The target is a DUF5348 domain-containing protein from Oscillibacter, with the sequence: MREGILIPDMQSGRADIHFSSDDCYGGLHCGTTMDIWLNEQWVPTRIEMDSRGWFLVGVQIETLWGQRVRIRW

The starting binder is a 118-residue nanobody: QVQLQESGGGLVQAGGSLRLSCAASGSISNFYAAGWYRQAPGKEREFVAAIILDVMEKYADSVKGRFTISRDNAKNTVYLQMNSLKPEDTAVYYCAVMRDRNLAPNYWGQGTQVTVSS

Structure prediction before any mutation:
């Protein structure tokens, strides 16, 4: 599992995870699973897209981009 | 609401430099990404550069090494320093900001013309 920050990649038009420097996951797809850091614990979730944009399934968060996540890389 | 105002465009000789500014009004301190797009006549708007969450910068391949994006949070302003300009850089340059969970910018400036003569 590798930790990073959820980002909106303006260049590619894709959701992505920034790990460090220029190192990113390389573009997320609908259904990609990950953990989000909430209340001092890792919570399993999945990223999806609907008519209002991208979201994490089953998680109550105010903001999507900038969230601390980890993913099987 | 957010309003974006570009400035700094103009006519310049090939090899010259320009610095574009994008001043934002309203509460823009929490945008997720800010950047620049450009559109030449008869072409689709294309990505130029972006600052994403203050963690990385992205550049189109055609401008890497020549253009630099930067941000001044105190002035609520985003800059595009354009060096070694070429005639193919001639376009209307648009500032754009992303503030929601979509992957398209939410707010756009009116654009500023950059013309590079040979």

The site spans target strands bearing Ile7, Pro8, Gly13 and Trp54, and loops bearing Met10, Arg52 and Trp65. The binder's first two complementarity-determining loops (CDR1 and CDR2) and its framework cover target Ile7 to Gln11 and touch Trp65, while CDR3 reaches target Trp54. Numbering is sequential along each chain and follows no antibody scheme.

All structures and binding effects here are computed estimates that await experimental testing. Each step is compared with the working design, the best found up to that point.

## Step 1: Positions 33, 53 and 105

Ala33→Phe, Leu53→Gly and Pro105→Leu likely make the binder far looser than the starting design. Originally, Ala33 rests on target Met10, Pro105 grazes it, and Leu53 lies against target Ile7 and Trp65. The variant cannot be placed reliably, so crowding at Met10 and lost hydrophobic cover are only conjectures. It is discarded.

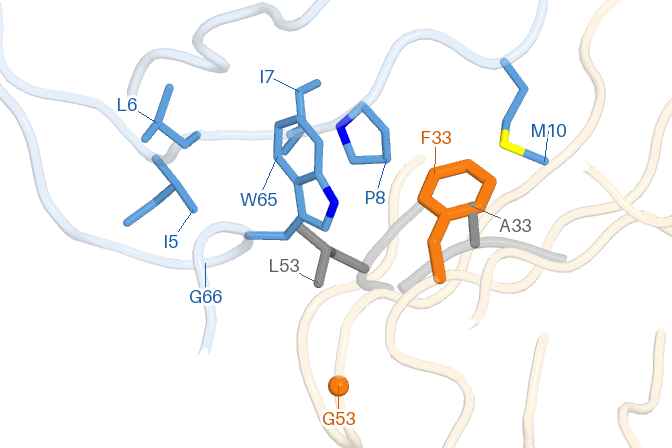
Ala33→Phe and Leu53→Gly near target Ile7, Met10 and Trp65, with old side chains gray, new ones orange and target residues blue. The close-ups each come from a single predicted structure, whose polar contacts are dashed; the text goes by what most predictions agree on, which may be fewer bonds.

## Step 2: Positions 32, 53 and 55

With Tyr32→Leu, Leu53→Phe and Val55→Ile, the nanobody is predicted to bind less tightly. Leu32 keeps target Trp65 but loses Thr63, Phe53 adds target Gly66, and Ile55 stays on target His18. Binder Tyr59 and Asn102 lose hydrogen bonds, suggesting that the reshaped side chains shift the fit. None is kept.

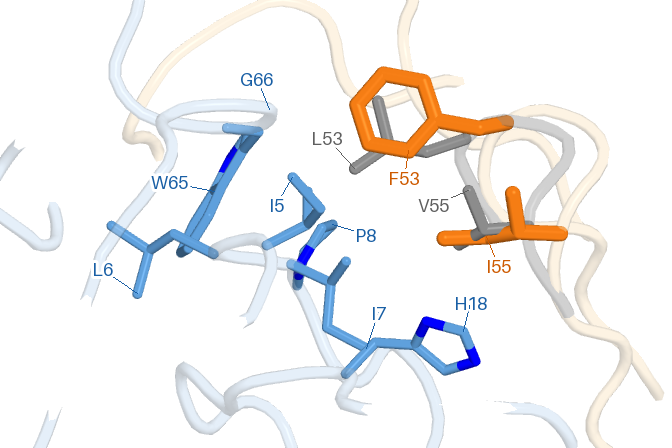
Leu53→Phe and Val55→Ile near target Ile7, His18, Trp65 and Gly66.

## Step 3: Position 100

For the Asp100→Glu variant, predicted binding is essentially unchanged. Either CDR3 residue hydrogen-bonds to target Trp65 through its own backbone, an interaction that needs no particular side-chain length. Two neighbouring contacts disappear without evident cost, and Asp100 stays.

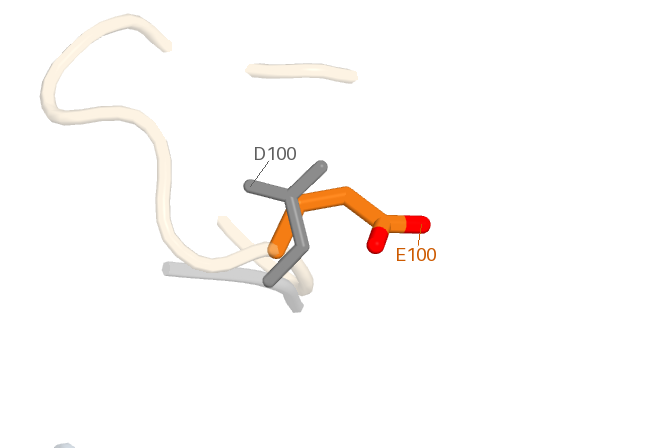
Asp100→Glu, with no target residue close enough to draw.

## Step 4: Positions 50, 59 and 100

Ala50→Tyr, Tyr59→Lys and Asp100→Tyr are expected to give a much looser binder. Beforehand, Ala50 sits against target Met10, while the backbones of Tyr59 and Asp100 bond to target Gln11 and Trp65. No dependable bound structure emerges afterwards. A ring at position 50 may crowd Met10, but the cause is unresolved, and the set is dropped.

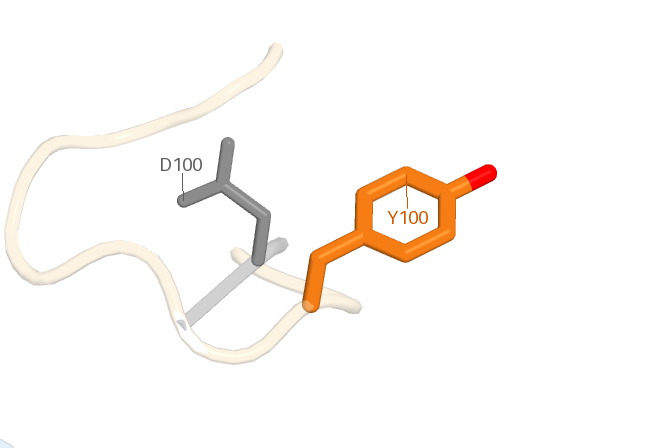
Asp100→Tyr, with no target residue within drawing range.

## Step 5: Positions 52, 101 and 102

With Ile52→Val, Arg101→Tyr and Asn102→Leu, the modelled nanobody binds less tightly. Arg101 forms a salt bridge with target Asp50 and hydrogen bonds to the backbone of Gly53 and Trp54, and binder Asn102 also bonds to Gly53. Their replacements only brush the target, while the shorter Val52 loses target Asp9. The lost polar network plausibly explains the decline, and the starting design stands.

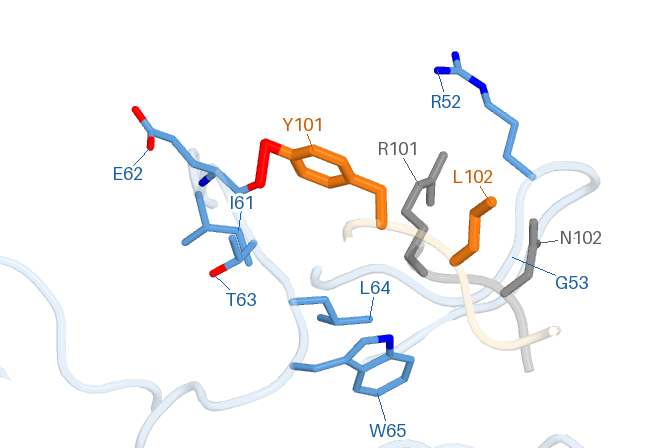
Arg101→Tyr and Asn102→Leu near target Arg52, Gly53 and Trp65.

## Step 6: Positions 102 and 103

For the variant combining Asn102→His and Leu103→Ser, predicted binding improves greatly. Leu103 offers only nonpolar contact among target Pro8, Gly13 to Ala15, Trp54 and Trp65. The smaller Ser103 keeps part of this and hydrogen-bonds to Trp54 and the Gly13 backbone, suggesting that this recess suits a compact hydroxyl. His102 trades a bond to the target backbone at Gly53 for one at Ser51, and lies against Arg52 and Gly53. Their contributions cannot be separated, and both enter the working design.

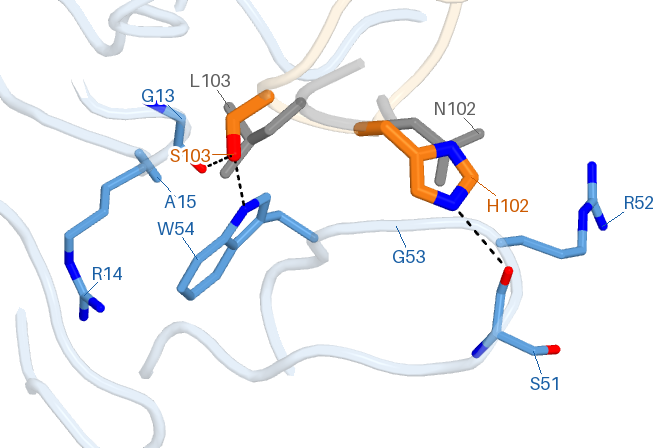
Leu103→Ser and Asn102→His near target Gly13, Ser51, Gly53 and Trp54.

## Step 7: Positions 55, 100 and 103

Val55→Gln, Asp100→Leu and Ser103→Asn are computed to loosen binding greatly. Although polar, Asn103 makes neither of serine's hydrogen bonds and rests on target Met49 and Trp54, perhaps because its amide is too large for the same position. Gln55 leaves target His18, whereas Leu100 preserves the backbone bond to target Trp65. All are discarded.

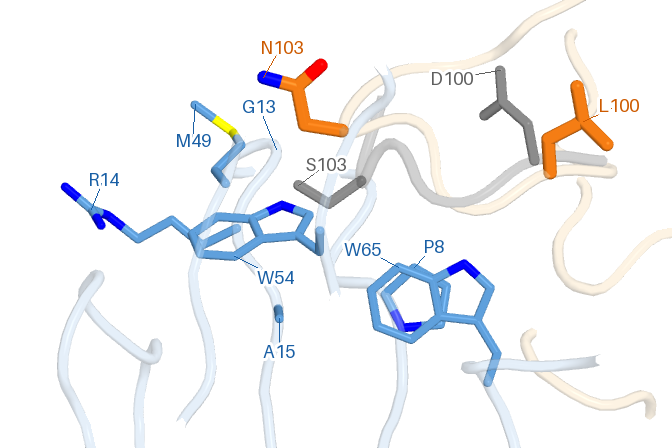
Ser103→Asn and Asp100→Leu with target Gly13, Met49, Trp54 and Trp65.

## Step 8: Positions 32, 53 and 103

With Tyr32→Phe, Leu53→Tyr and Ser103→Leu, the nanobody is predicted to bind far less tightly. Phe32 spreads onto target Ile7, Pro8 and Gly66, and position 53 moves from target Ile7 to Ile5. Leucine cannot supply serine's side-chain hydrogen bonds, and binder Arg101 loses its salt bridge. The new packing apparently fails to offset these losses, so the working design stands.

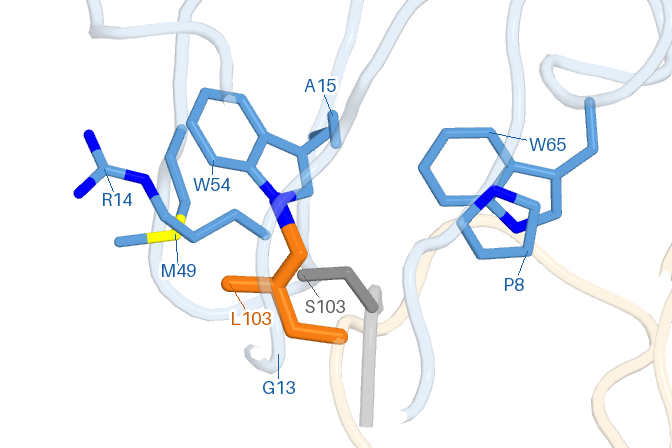
Ser103→Leu near target Gly13, Met49 and Trp54.

## Step 9: Positions 96 and 103

For the Ala96→Ser and Ser103→His variant, computed binding deteriorates sharply. Position 96 hardly reaches target Met10 in either form. His103 touches only target Trp54 and lacks serine's hydrogen bonds, while binder Leu53, Met98 and Arg101 also lose contacts. The bulky ring may displace the binder, and neither substitution is kept.

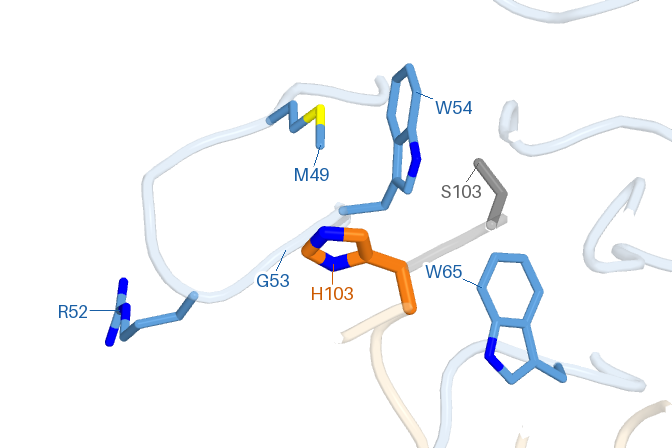
Ser103→His near target Met49, Trp54 and Trp65, with the old binder laid onto the new pose.

## Step 10: Position 100

Asp100→Glu, now beside His102 and Ser103, is expected to give a looser binder. The backbone bond to target Trp65 survives, but binder His102 loses its bond to target Ser51, and binder Tyr32 leaves target Thr63. The contrast with step 3 suggests that the effect depends on the surrounding loop. Asp100 stays.

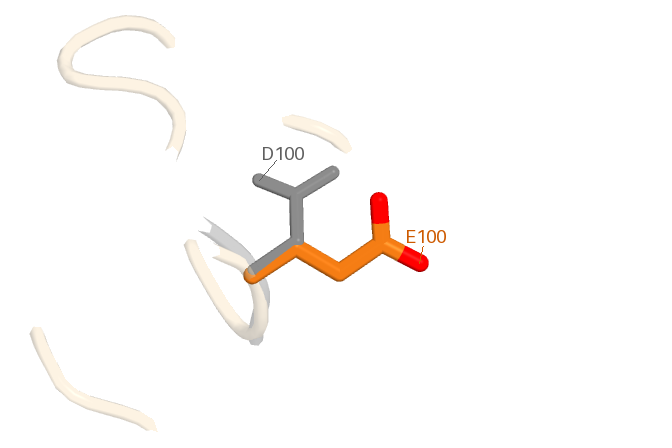
Asp100→Glu, with no target residue near enough to show.

## Step 11: Position 59

With Tyr59→Trp, the modelled nanobody binds about as tightly. Both rings merely skim target Gln11, so the larger one seems to find nothing more to cover. Tyr59 is retained.

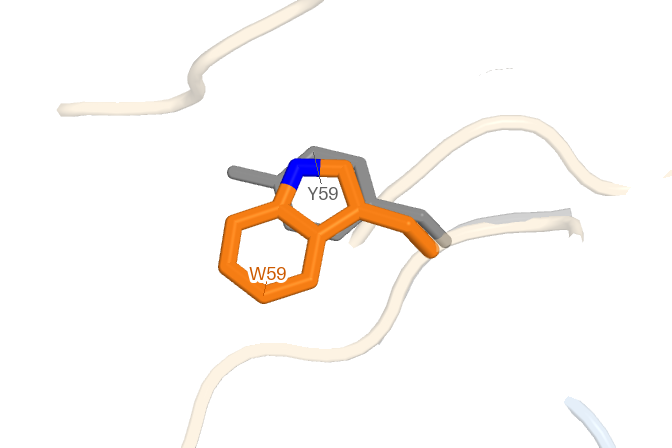
Tyr59→Trp, with no target residue close enough to draw.

## Step 12: Positions 98, 100 and 101

For the variant with Met98→Val, Asp100→Glu and Arg101→Gly, predicted binding improves. Val98 keeps methionine's contacts with target Pro8 and Met10. Gly101 gives up arginine's salt bridge but retains the main-chain bond with target Trp54, and removes a positive charge close to target Arg52. Glu100, no longer bonded to target Trp65, lies along Thr63 and Leu64 and bonds to the Leu64 backbone. Reduced repulsion and room for glutamate are plausible causes, though neither is isolated. All three are carried forward.

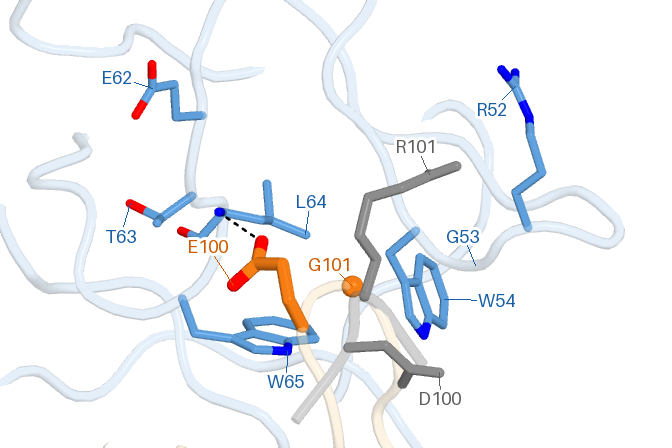
Arg101→Gly and Asp100→Glu near target Arg52, Trp54, Thr63 and Leu64.

## Step 13: Positions 55 and 100

Val55→Leu and Glu100→Asp leave predicted affinity on par with the working design. Leu55 meets target Ile5 and His18 as valine does. Asp100 keeps glutamate's contacts and adds a bond to the target Trp65 backbone, so either acid seems to serve beside binder Gly101. Neither substitution is adopted.

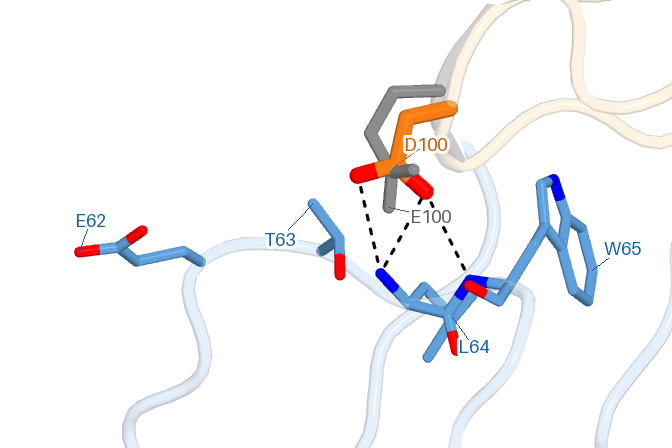
Glu100→Asp near target Thr63, Leu64 and Trp65.

## Step 14: Position 33

With Ala33→Arg, the nanobody is predicted to bind more tightly. Alanine touches target Met10, whereas arginine extends from CDR1 to target Pro8 and Trp65. No new salt bridge appears, so the benefit may come from laying a long side chain against these rings. Binder Glu100 also gains a bond to the Trp65 backbone, while binder Tyr32 loses contact with that residue. Arg33 joins the working design.

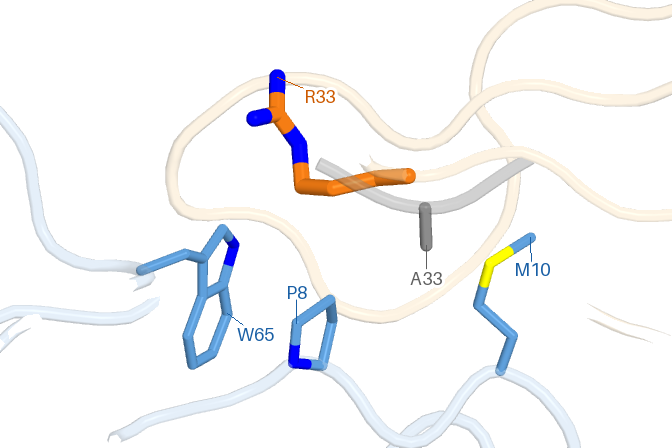
Ala33→Arg near target Pro8, Met10 and Trp65.

## Step 15: Position 32

For the Tyr32→Ala variant, computed binding stays about the same. Neither residue makes a lasting target contact here, which probably explains why the ring is dispensable. The working design keeps Tyr32.

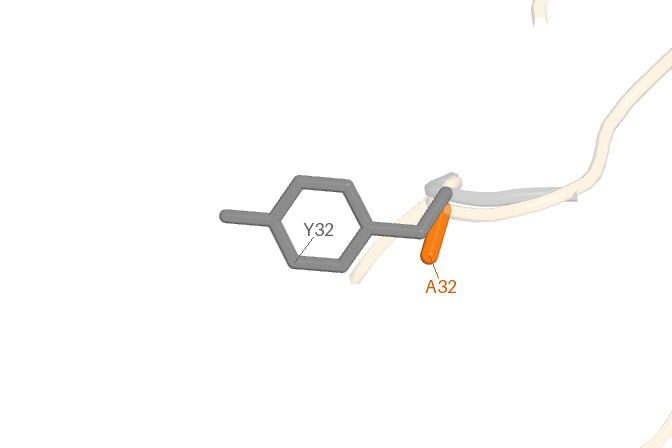
Tyr32→Ala, with no target residue within drawing range.

## Step 16: Position 104

Ala104→Thr is expected to roughly match the working design in affinity. Threonine settles against target Gly13, which alanine scarcely reaches, but binder His102 loses target Gly53. Small gains and losses may cancel, and Ala104 stays.

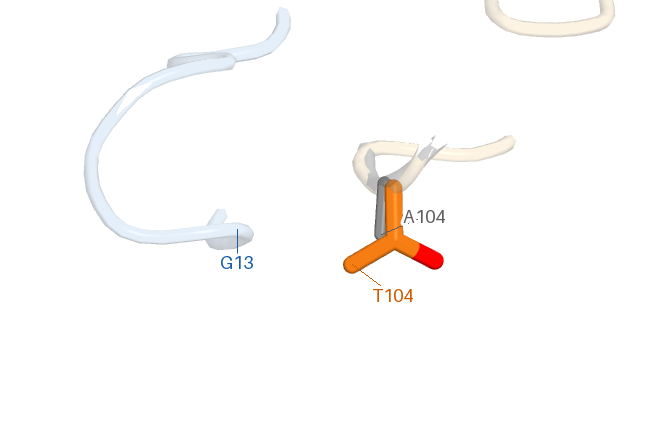
Ala104→Thr beside target Gly13.

## Step 17: Positions 33 and 56

With Arg33→Ala and Met56→Ile, the modelled nanobody binds less tightly. Position 33 withdraws from target Pro8 and Trp65 to Met10, and binder Glu100 loses its bond to Trp65. Ile56 keeps target His18 but loses Cys24. The result agrees with step 14, although Ile56 may also contribute, and both substitutions are discarded.

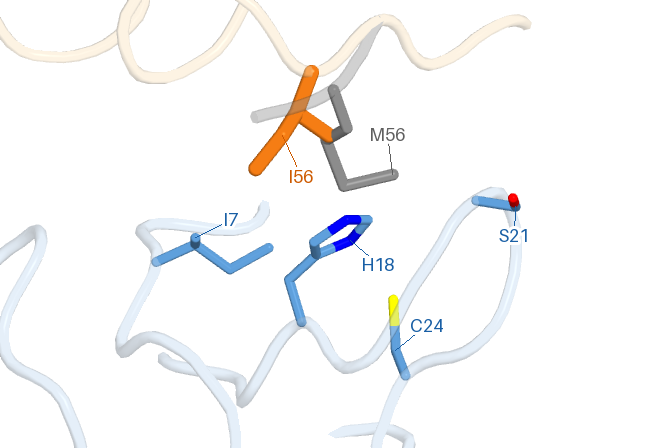
Met56→Ile near target Ile7, His18, Ser21 and Cys24.

## The resulting design

The best design comes from step 14 and is predicted to bind far more tightly than the start. It carries Ala33→Arg, Met98→Val, Asp100→Glu, Arg101→Gly, Asn102→His and Leu103→Ser, giving the sequence: QVQLQESGGGLVQAGGSLRLSCAASGSISNFYRAGWYRQAPGKEREFVAAIILDVMEKYADSVKGRFTISRDNAKNTVYLQMNSLKPEDTAVYYCAVVREGHSAPNYWGQGTQVTVSS

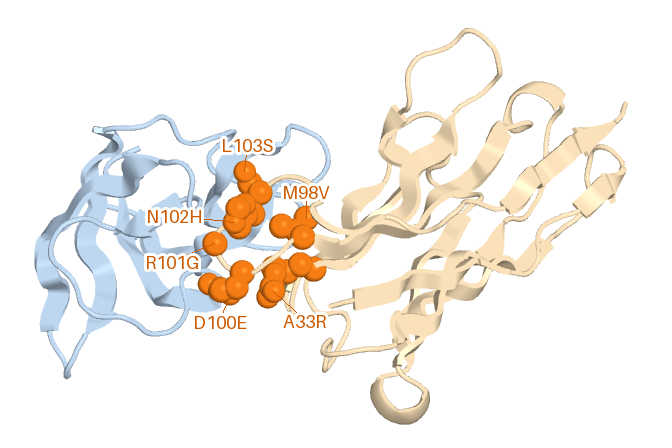
The final complex, with the target pale blue, the binder pale orange and side chains that differ from the start as orange spheres.

The predictions favor a CDR3 that hydrogen-bonds to the target's backbone: an acid at position 100 against target Leu64 and Trp65, glycine at 101 against Trp54, histidine at 102 beside Arg52, and serine at 103 between Gly13 and Trp54. These are supported as combinations, whereas arginine at 33, over target Pro8 and Trp65, is favored on its own. Binder Phe47, Ala50, Ile52, Leu53 and Val98 supply hydrophobic cover for target Ile7, Pro8, Met10 and Trp65, and binder Lys58 pairs with target Asp9. Positions 32, 59 and 104 tolerate the single substitutions tried.

The predictions argue most consistently against larger side chains in place of Ser103. More tentatively, since each came with other substitutions, they also disfavor aromatic rings at 33 or 50 and the replacement of Leu53.